# Tuning an antibody Fv against a DUF6876 domain-containing protein

The target is a DUF6876 domain-containing protein, and the sequence shown may be just one domain of it.

Target: MTLSKSDLSQFYGTTAYHPWSILFRNMFLTDGAKHVAEEGNAYWLMDAIASHQPDCLKHQMLREIQFWKLERKGNGAVLTCKKDSGHKPTVRQEIEFTDFPLDEIALYVAPIDDRRYVIMLPTEN

Starting antibody Fv: VH: EVQLVESGGGLVQPGGSLRLSCAASGFSLSFFYMHWVRQAPGKGLEWVASIFLDVSVASYADSVKGRFTISADTSKNTAYLQMNSLRAEDTAVYYCARQILKQLRYWGQGTLVTVSS VL: DIQMTQSPSSLSASVGDRVTITCRASQSEGISLAWYQQKPGKAPKLLIYSDDILQSGVPSRFSGSRSGTDFTLTISSLQPEDFATYYCQQNLFIPVTFGQGTKVEIK

The site takes in a loop running from Tyr12 to Tyr17, a strand surface that includes Phe67, Tyr108, Ile112 and Met120, a turn at Asp84 and Ser85, and the end of the chain from Pro122 to Asn125. Antibody residues carry the prefix H: (heavy) or L: (light) and are numbered sequentially along each chain; residues without a prefix belong to the target.

Every structure and binding effect here is computed, not measured. Each step makes one or more swaps in the running best and is compared with it.

## Step 1: H:S28Q

In CDR-H1, H:Ser28 hydrogen-bonds to Ser85 and makes a backbone hydrogen bond with Asp84. H:S28Q: keep or toss, binding-wise?

Prediction: Toss; modelled binding worsens. The variant cannot be placed reliably on the target, so its contacts are unknown. Glutamine is also polar, but it may be too long to sit against this turn as serine does.

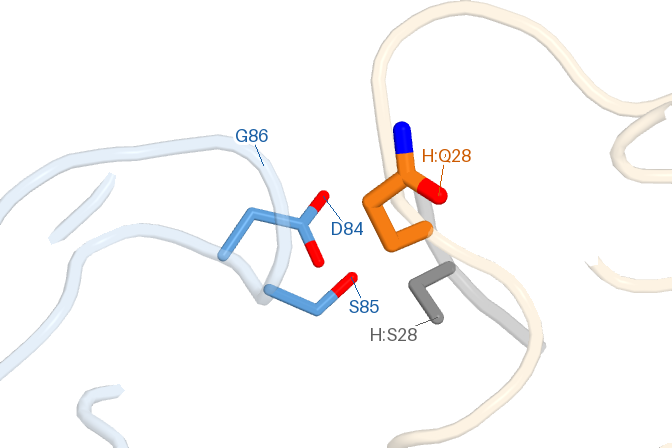
H:S28Q beside Asp84, Ser85 and Gly86, with the old side chain in gray, the new one in orange and target residues in blue. In every panel, a dashed line is a polar contact in that particular model; the discussion ignores those that don't recur across predictions.

## Step 2: H:S28R, L:S50T and L:L92I

H:Ser28 bonds to Asp84 and Ser85, L:Ser50 in CDR-L2 grazes Tyr17, and L:Leu92 in CDR-L3 rests on Gly13. Quick sanity check on H:S28R with L:S50T and L:L92I: gain, loss, or wash?

Prediction: Loss. No dependable binding geometry emerges. Another long side chain at H:28 could be the trouble, but so could either new beta-branched residue, and this step cannot separate them.

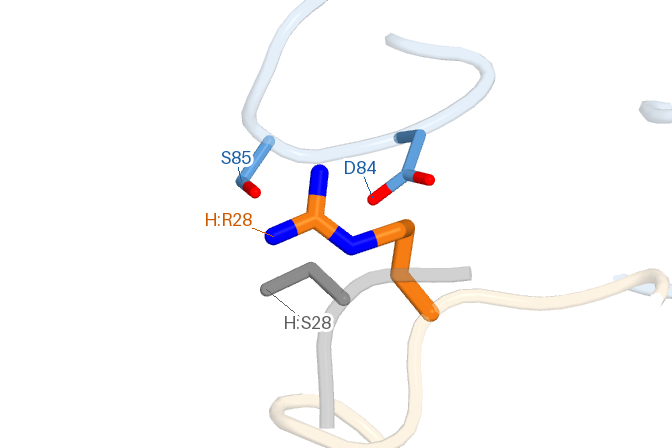
H:S28R near Asp84 and Ser85.

## Step 3: L:F93G

L:Phe93, in CDR-L3, only brushes Tyr12. Gain, loss or no change from L:F93G?

Prediction: Loss. The model finds no clear placement, and so faint a contact hardly explains the result. Glycine may loosen the loop in this particular design.

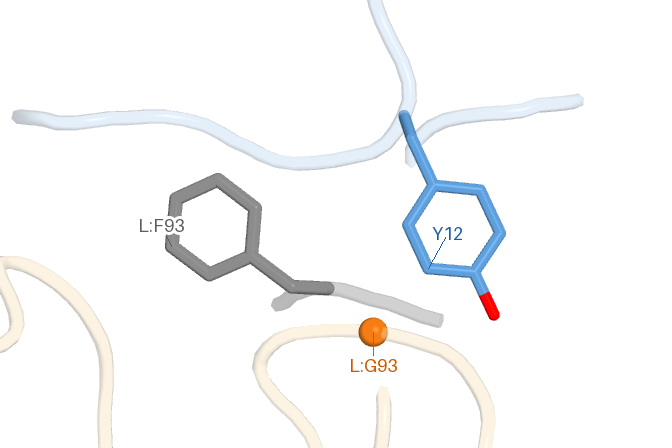
L:F93G next to Tyr12.

## Step 4: H:K102I

H:Lys102, in CDR-H3, hydrogen-bonds to the backbones of Tyr12 and Thr123 and lies against Tyr12, Glu124 and Asn125. Should H:K102I be avoided?

Prediction: Yes, computed binding drops. Where the variant would sit is uncertain. Isoleucine probably suits this polar spot poorly, since it brings branched, greasy bulk with no side-chain hydrogen bonds to offer.

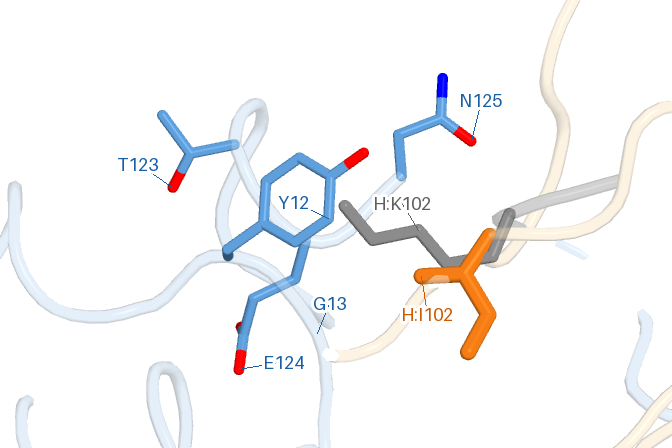
H:K102I among Tyr12, Gly13, Thr123, Glu124 and Asn125.

## Step 5: H:V55N, H:R98Y and L:I53L

H:Val55 in CDR-H2 skims Thr123, H:Arg98 in CDR-H3 forms a salt bridge with Glu64, and L:Ile53 in CDR-L2 leans on Ile112. Judge the variant with H:V55N, H:R98Y and L:I53L: does binding to the target drop?

Prediction: Yes, it is expected to drop. The modelled complex is too uncertain to supply contacts. Tyrosine cannot form the salt bridge, which makes H:R98Y a suspect, though none of the swaps is tested alone.

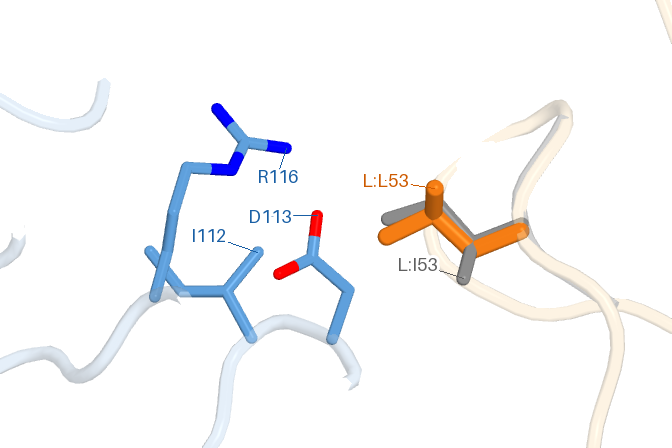
L:I53L near Ile112, Asp113 and Arg116, with the variant overlaid on the earlier design's pose.

## Step 6: H:K102R

H:Lys102 spans the backbones of Tyr12 and Thr123 while touching Glu124 and Asn125. Does the H:K102R variant bind the target less or more avidly than the running best?

Prediction: Far more avidly in the model, and it becomes the running best. H:Arg102 lies against Tyr12 and Gly13 and keeps the hydrogen bond to the Thr123 backbone. Its flat guanidinium group may fit beside the loop better than lysine's tip, but the contacts alone do not account for so large a gain.

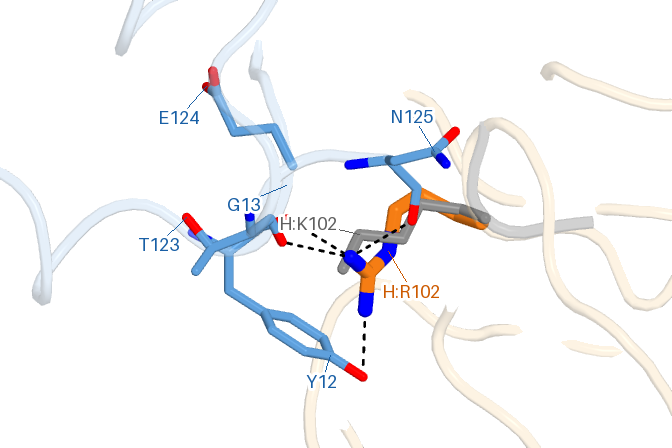
H:K102R with Tyr12, Gly13, Thr123, Glu124 and Asn125.

## Step 7: L:E29I

L:Glu29, in CDR-L1, makes only glancing contact with Thr15. L:E29I: keep or toss, binding-wise?

Prediction: Keep; computed binding improves, and the swap joins the running best. L:Ile29 itself just grazes Thr14 and Thr15. Elsewhere, H:Gln99 gains packing and a hydrogen bond with Tyr12, and H:Arg102 bonds to Tyr17. Meanwhile H:Ser28 loses its bonds to Asp84 and Ser85, and H:Phe31 leaves Asp84. The benefit therefore looks indirect, perhaps a slight resettling toward the Tyr12 loop.

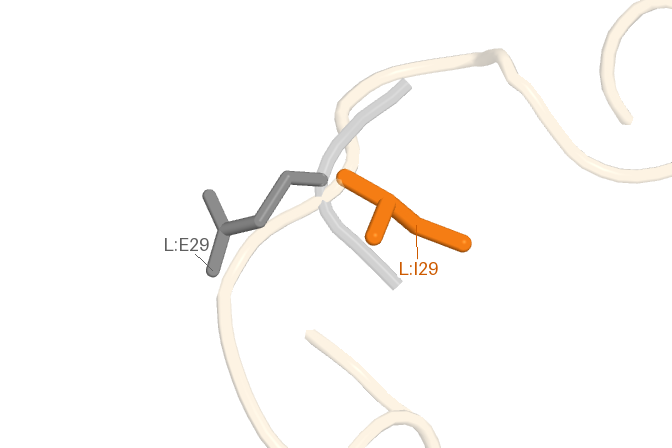
L:E29I, with no target residue close enough to be drawn.

## Step 8: H:F31M and H:F32W

In CDR-H1, H:Phe31 sits against Phe67, Ser85 and Tyr108, and H:Phe32 against Ile65. Quick sanity check on H:F31M with H:F32W: gain, loss, or wash?

Prediction: Wash, so the running best stands. H:Met31 meets the same partners, while H:Trp32 keeps Ile65 and also reaches Asn125. This patch seems to accept different hydrophobic shapes without rewarding the extra reach.

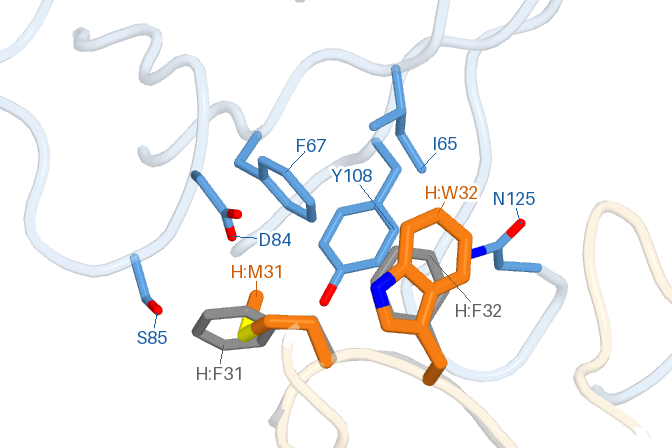
H:F31M and H:F32W with Ile65, Phe67, Asp84, Ser85, Tyr108 and Asn125.

## Step 9: L:G30S and L:S50R

L:Gly30 in CDR-L1 lightly touches Thr15, and L:Ser50 now both rests on Tyr17 and hydrogen-bonds to it. Gain, loss or no change from L:G30S with L:S50R?

Prediction: A large loss. The variant has no trustworthy placement. Arginine may crowd the space where serine meets Tyr17, or CDR-L1 may need glycine's backbone freedom; either swap, or both, could be responsible.

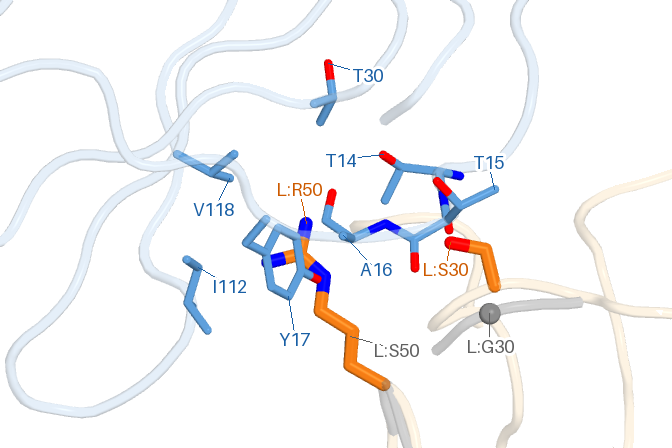
L:S50R and L:G30S near Thr14, Thr15, Ala16, Tyr17 and Ile112, with the variant overlaid on the earlier design's pose.

## Step 10: H:F31P and H:I100R

H:Phe31 covers Phe67, Ser85 and Tyr108, whereas H:Ile100 in CDR-H3 scarcely reaches Asn125. Should the pairing of H:F31P and H:I100R be avoided?

Prediction: No, it boosts modelled binding, and both swaps carry forward. H:Pro31 has only a faint contact with Tyr108, while H:Arg100 hydrogen-bonds to the Glu64 backbone. The new bond may outweigh the lost packing, or proline may stiffen CDR-H1 usefully. Neither swap can claim the gain alone.

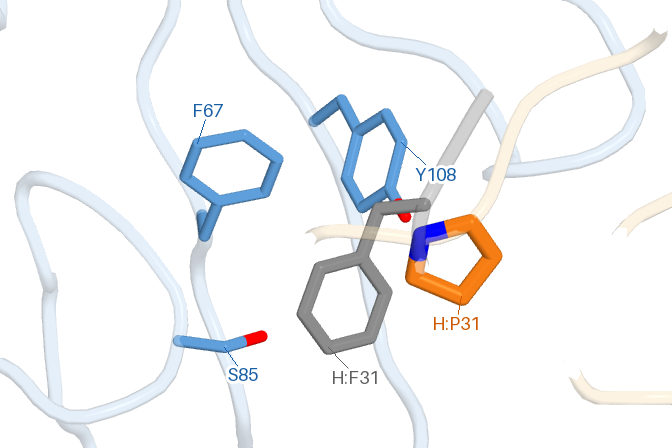
H:F31P beside Phe67, Ser85 and Tyr108.

## Step 11: L:L92W

L:Leu92 makes a backbone-to-backbone hydrogen bond with Gly13 and lies along Gly13, Thr14 and Thr15. Judge the L:L92W variant: does binding to the target drop?

Prediction: No, it is expected to climb, making this the running best. L:Trp92 keeps the same bond and partners, and its broad ring probably covers this stretch of small residues more fully. H:Phe32 gains contact with Phe67, and H:Arg100 and H:Arg102 gain bonds to the backbones of Pro111 and Thr123, respectively. H:Tyr33 and H:Gln99 lose their contacts with Tyr12.

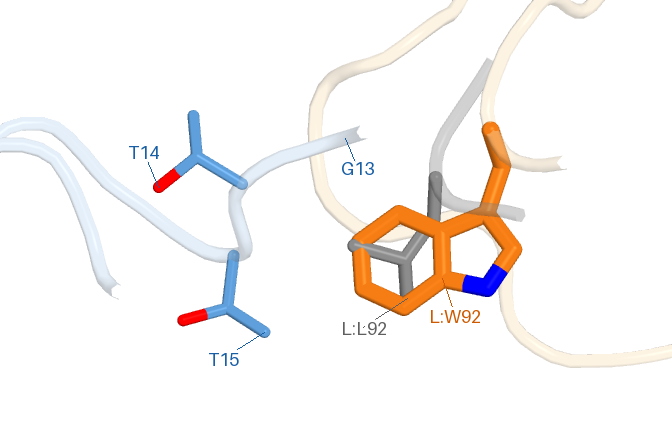
L:L92W along Gly13, Thr14 and Thr15.

## Step 12: H:M34I, H:V55M and L:F93G

Neither H:Met34 in CDR-H1 nor H:Val55 touches the target consistently, while L:Phe93 now rests on Tyr12. With H:M34I, H:V55M and L:F93G together, does the variant bind less or more avidly than the running best?

Prediction: More avidly by computation, and all three swaps carry forward. H:Met55 reaches Thr123, while H:Ile34 and L:Gly93 make no lasting contact, and H:Pro31 loses its packing against Tyr108. Methionine's length is a plausible contributor, but it is not isolated. L:F93G was a predicted loss alone in step 3, so either its cost depends on context or its companions outweigh it.

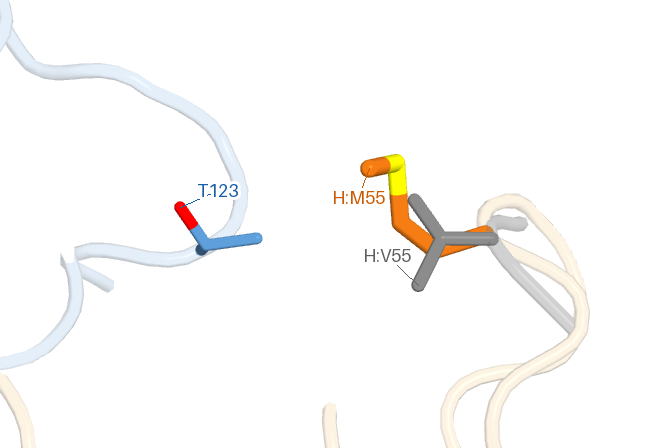
H:V55M next to Thr123.

## Step 13: H:S30T and L:S32Q

H:Ser30 in CDR-H1 has no regular partner on the target, and L:Ser32 in CDR-L1 brushes Gly13 and Thr14. H:S30T with L:S32Q: keep or toss, binding-wise?

Prediction: Either. Modelled binding is about the same, and the running best stays. H:Thr30 remains out of contact, and L:Gln32 settles against Gly13. H:Pro31 regains Tyr108 and H:Arg102 touches Asn125, but H:Ser28 loses a hydrogen bond to Asp84 that had re-formed. These small changes may cancel.

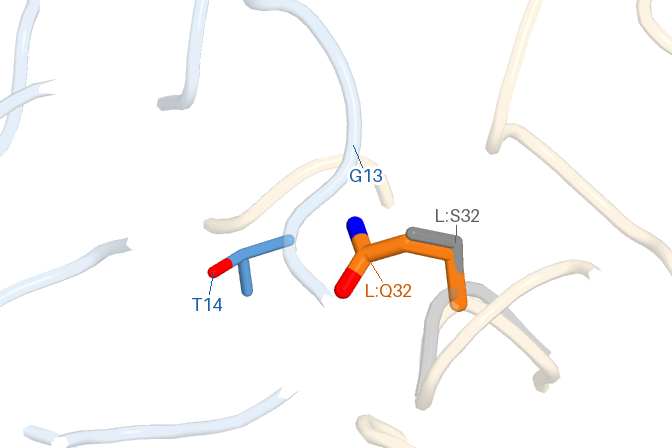
L:S32Q near Gly13 and Thr14.

## Step 14: H:R102E

H:Arg102 lies against Tyr12 and Glu124, bonds to the Thr123 backbone, and pairs backbone to backbone with Asn125. Quick sanity check on H:R102E: gain, loss, or wash?

Prediction: Loss. H:Glu102 keeps the Asn125 bond but shifts to Gly13 and Thr14, bonding to the latter's backbone. H:Tyr33 and H:Gln99 pick up Tyr12, and L:Ile31 moves its backbone bond from Thr14 to Thr15. The new carboxylate sits close to Glu124, so charge repulsion is the likely cost.

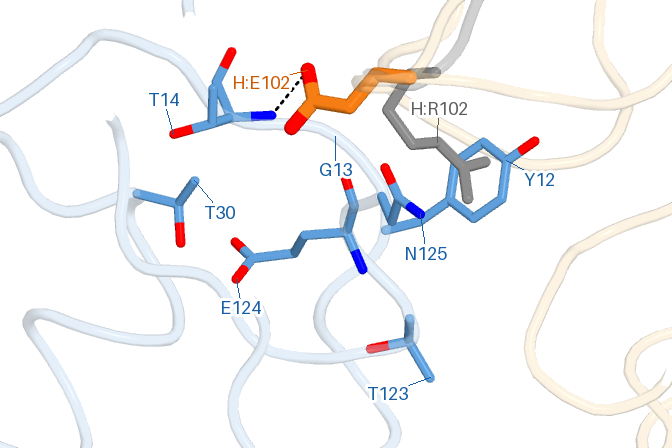
H:R102E among Tyr12, Gly13, Thr14, Thr123, Glu124 and Asn125.

## Step 15: H:M55F

H:Met55 rests on Thr123. Gain, loss or no change from H:M55F?

Prediction: Essentially no change, so methionine stays. H:Phe55 rests on Pro122 instead, apparently trading one modest nonpolar contact for another.

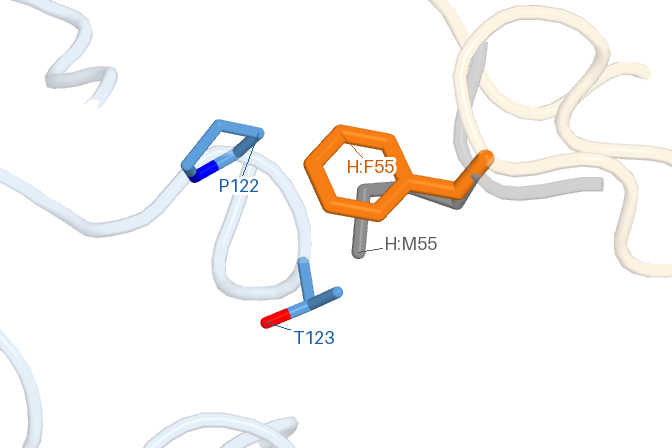
H:M55F beside Pro122 and Thr123.

## Step 16: H:R102G

H:Arg102 touches Tyr12 and Glu124 and hydrogen-bonds to the backbones of Thr123 and Asn125. Should H:R102G be avoided?

Prediction: Not necessarily; it is roughly neutral in the model, and arginine stays. H:Gly102 only skims Glu124 and Asn125. The contacts of H:Ser28 with Asp84 and H:Phe32 with Phe67 disappear, as does the backbone bond from L:Ile31 to Thr14. However, H:Tyr33 and H:Gln99 engage Tyr12, which may compensate. A positive charge at H:102 thus appears dispensable in this more developed design.

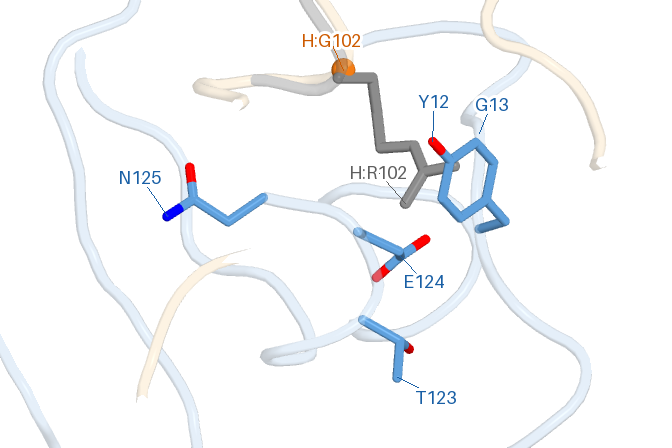
H:R102G with Tyr12, Gly13, Thr123, Glu124 and Asn125.

## The overall best

The design from step 12 is the best overall, with far better predicted binding than the start and a confidently modelled interface. It carries H:F31P, H:M34I, H:V55M, H:I100R, H:K102R, L:E29I, L:L92W and L:F93G.

Final design: VH: EVQLVESGGGLVQPGGSLRLSCAASGFSLSPFYIHWVRQAPGKGLEWVASIFLDMSVASYADSVKGRFTISADTSKNTAYLQMNSLRAEDTAVYYCARQRLRQLRYWGQGTLVTVSS VL: DIQMTQSPSSLSASVGDRVTITCRASQSIGISLAWYQQKPGKAPKLLIYSDDILQSGVPSRFSGSRSGTDFTLTISSLQPEDFATYYCQQNWGIPVTFGQGTKVEIK

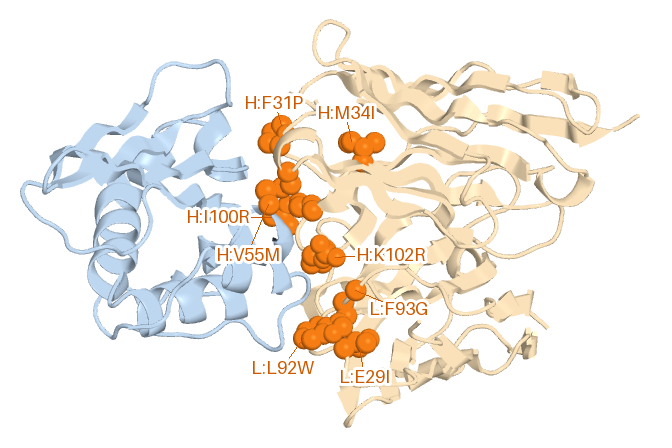
The whole final complex, with the target in pale blue, the binder in pale orange and the side chains that differ from the start as orange spheres.

## What this target wants from a binder

The predictions favor a binder that grips both the Tyr12 to Tyr17 loop and the end of the chain, largely through the target's backbone. Along the loop, they favor a broad aromatic at L:92 and isoleucine over glutamate at nearby L:29. L:Ile31 lines Thr14 through Tyr17, and the small hydroxyl of L:Ser50 meets Tyr17.

At the chain's end, H:Gln99, H:Leu101 and H:102 all hydrogen-bond to Asn125, with the leucine also resting on Met120. Arginine is favored over lysine at H:102, although glycine does about as well as arginine in the final design. H:Tyr33, H:Phe52 and methionine or phenylalanine at H:55 cover Pro122 and Thr123.

On the strand surface, H:Pro31 and H:Phe32 supply nonpolar contact with Phe67 and Ile65, and the proline also makes a backbone hydrogen bond with Tyr108. H:Arg100 and L:Tyr49 bond to the backbones of Pro111 and Ile112, respectively.

The predictions argue against glutamate or isoleucine at H:102 and against lengthening H:Ser28 beside Asp84. Changes at L:Gly30, L:Ser50 and H:Arg98 also call for caution, though their predicted losses come only from combined swaps.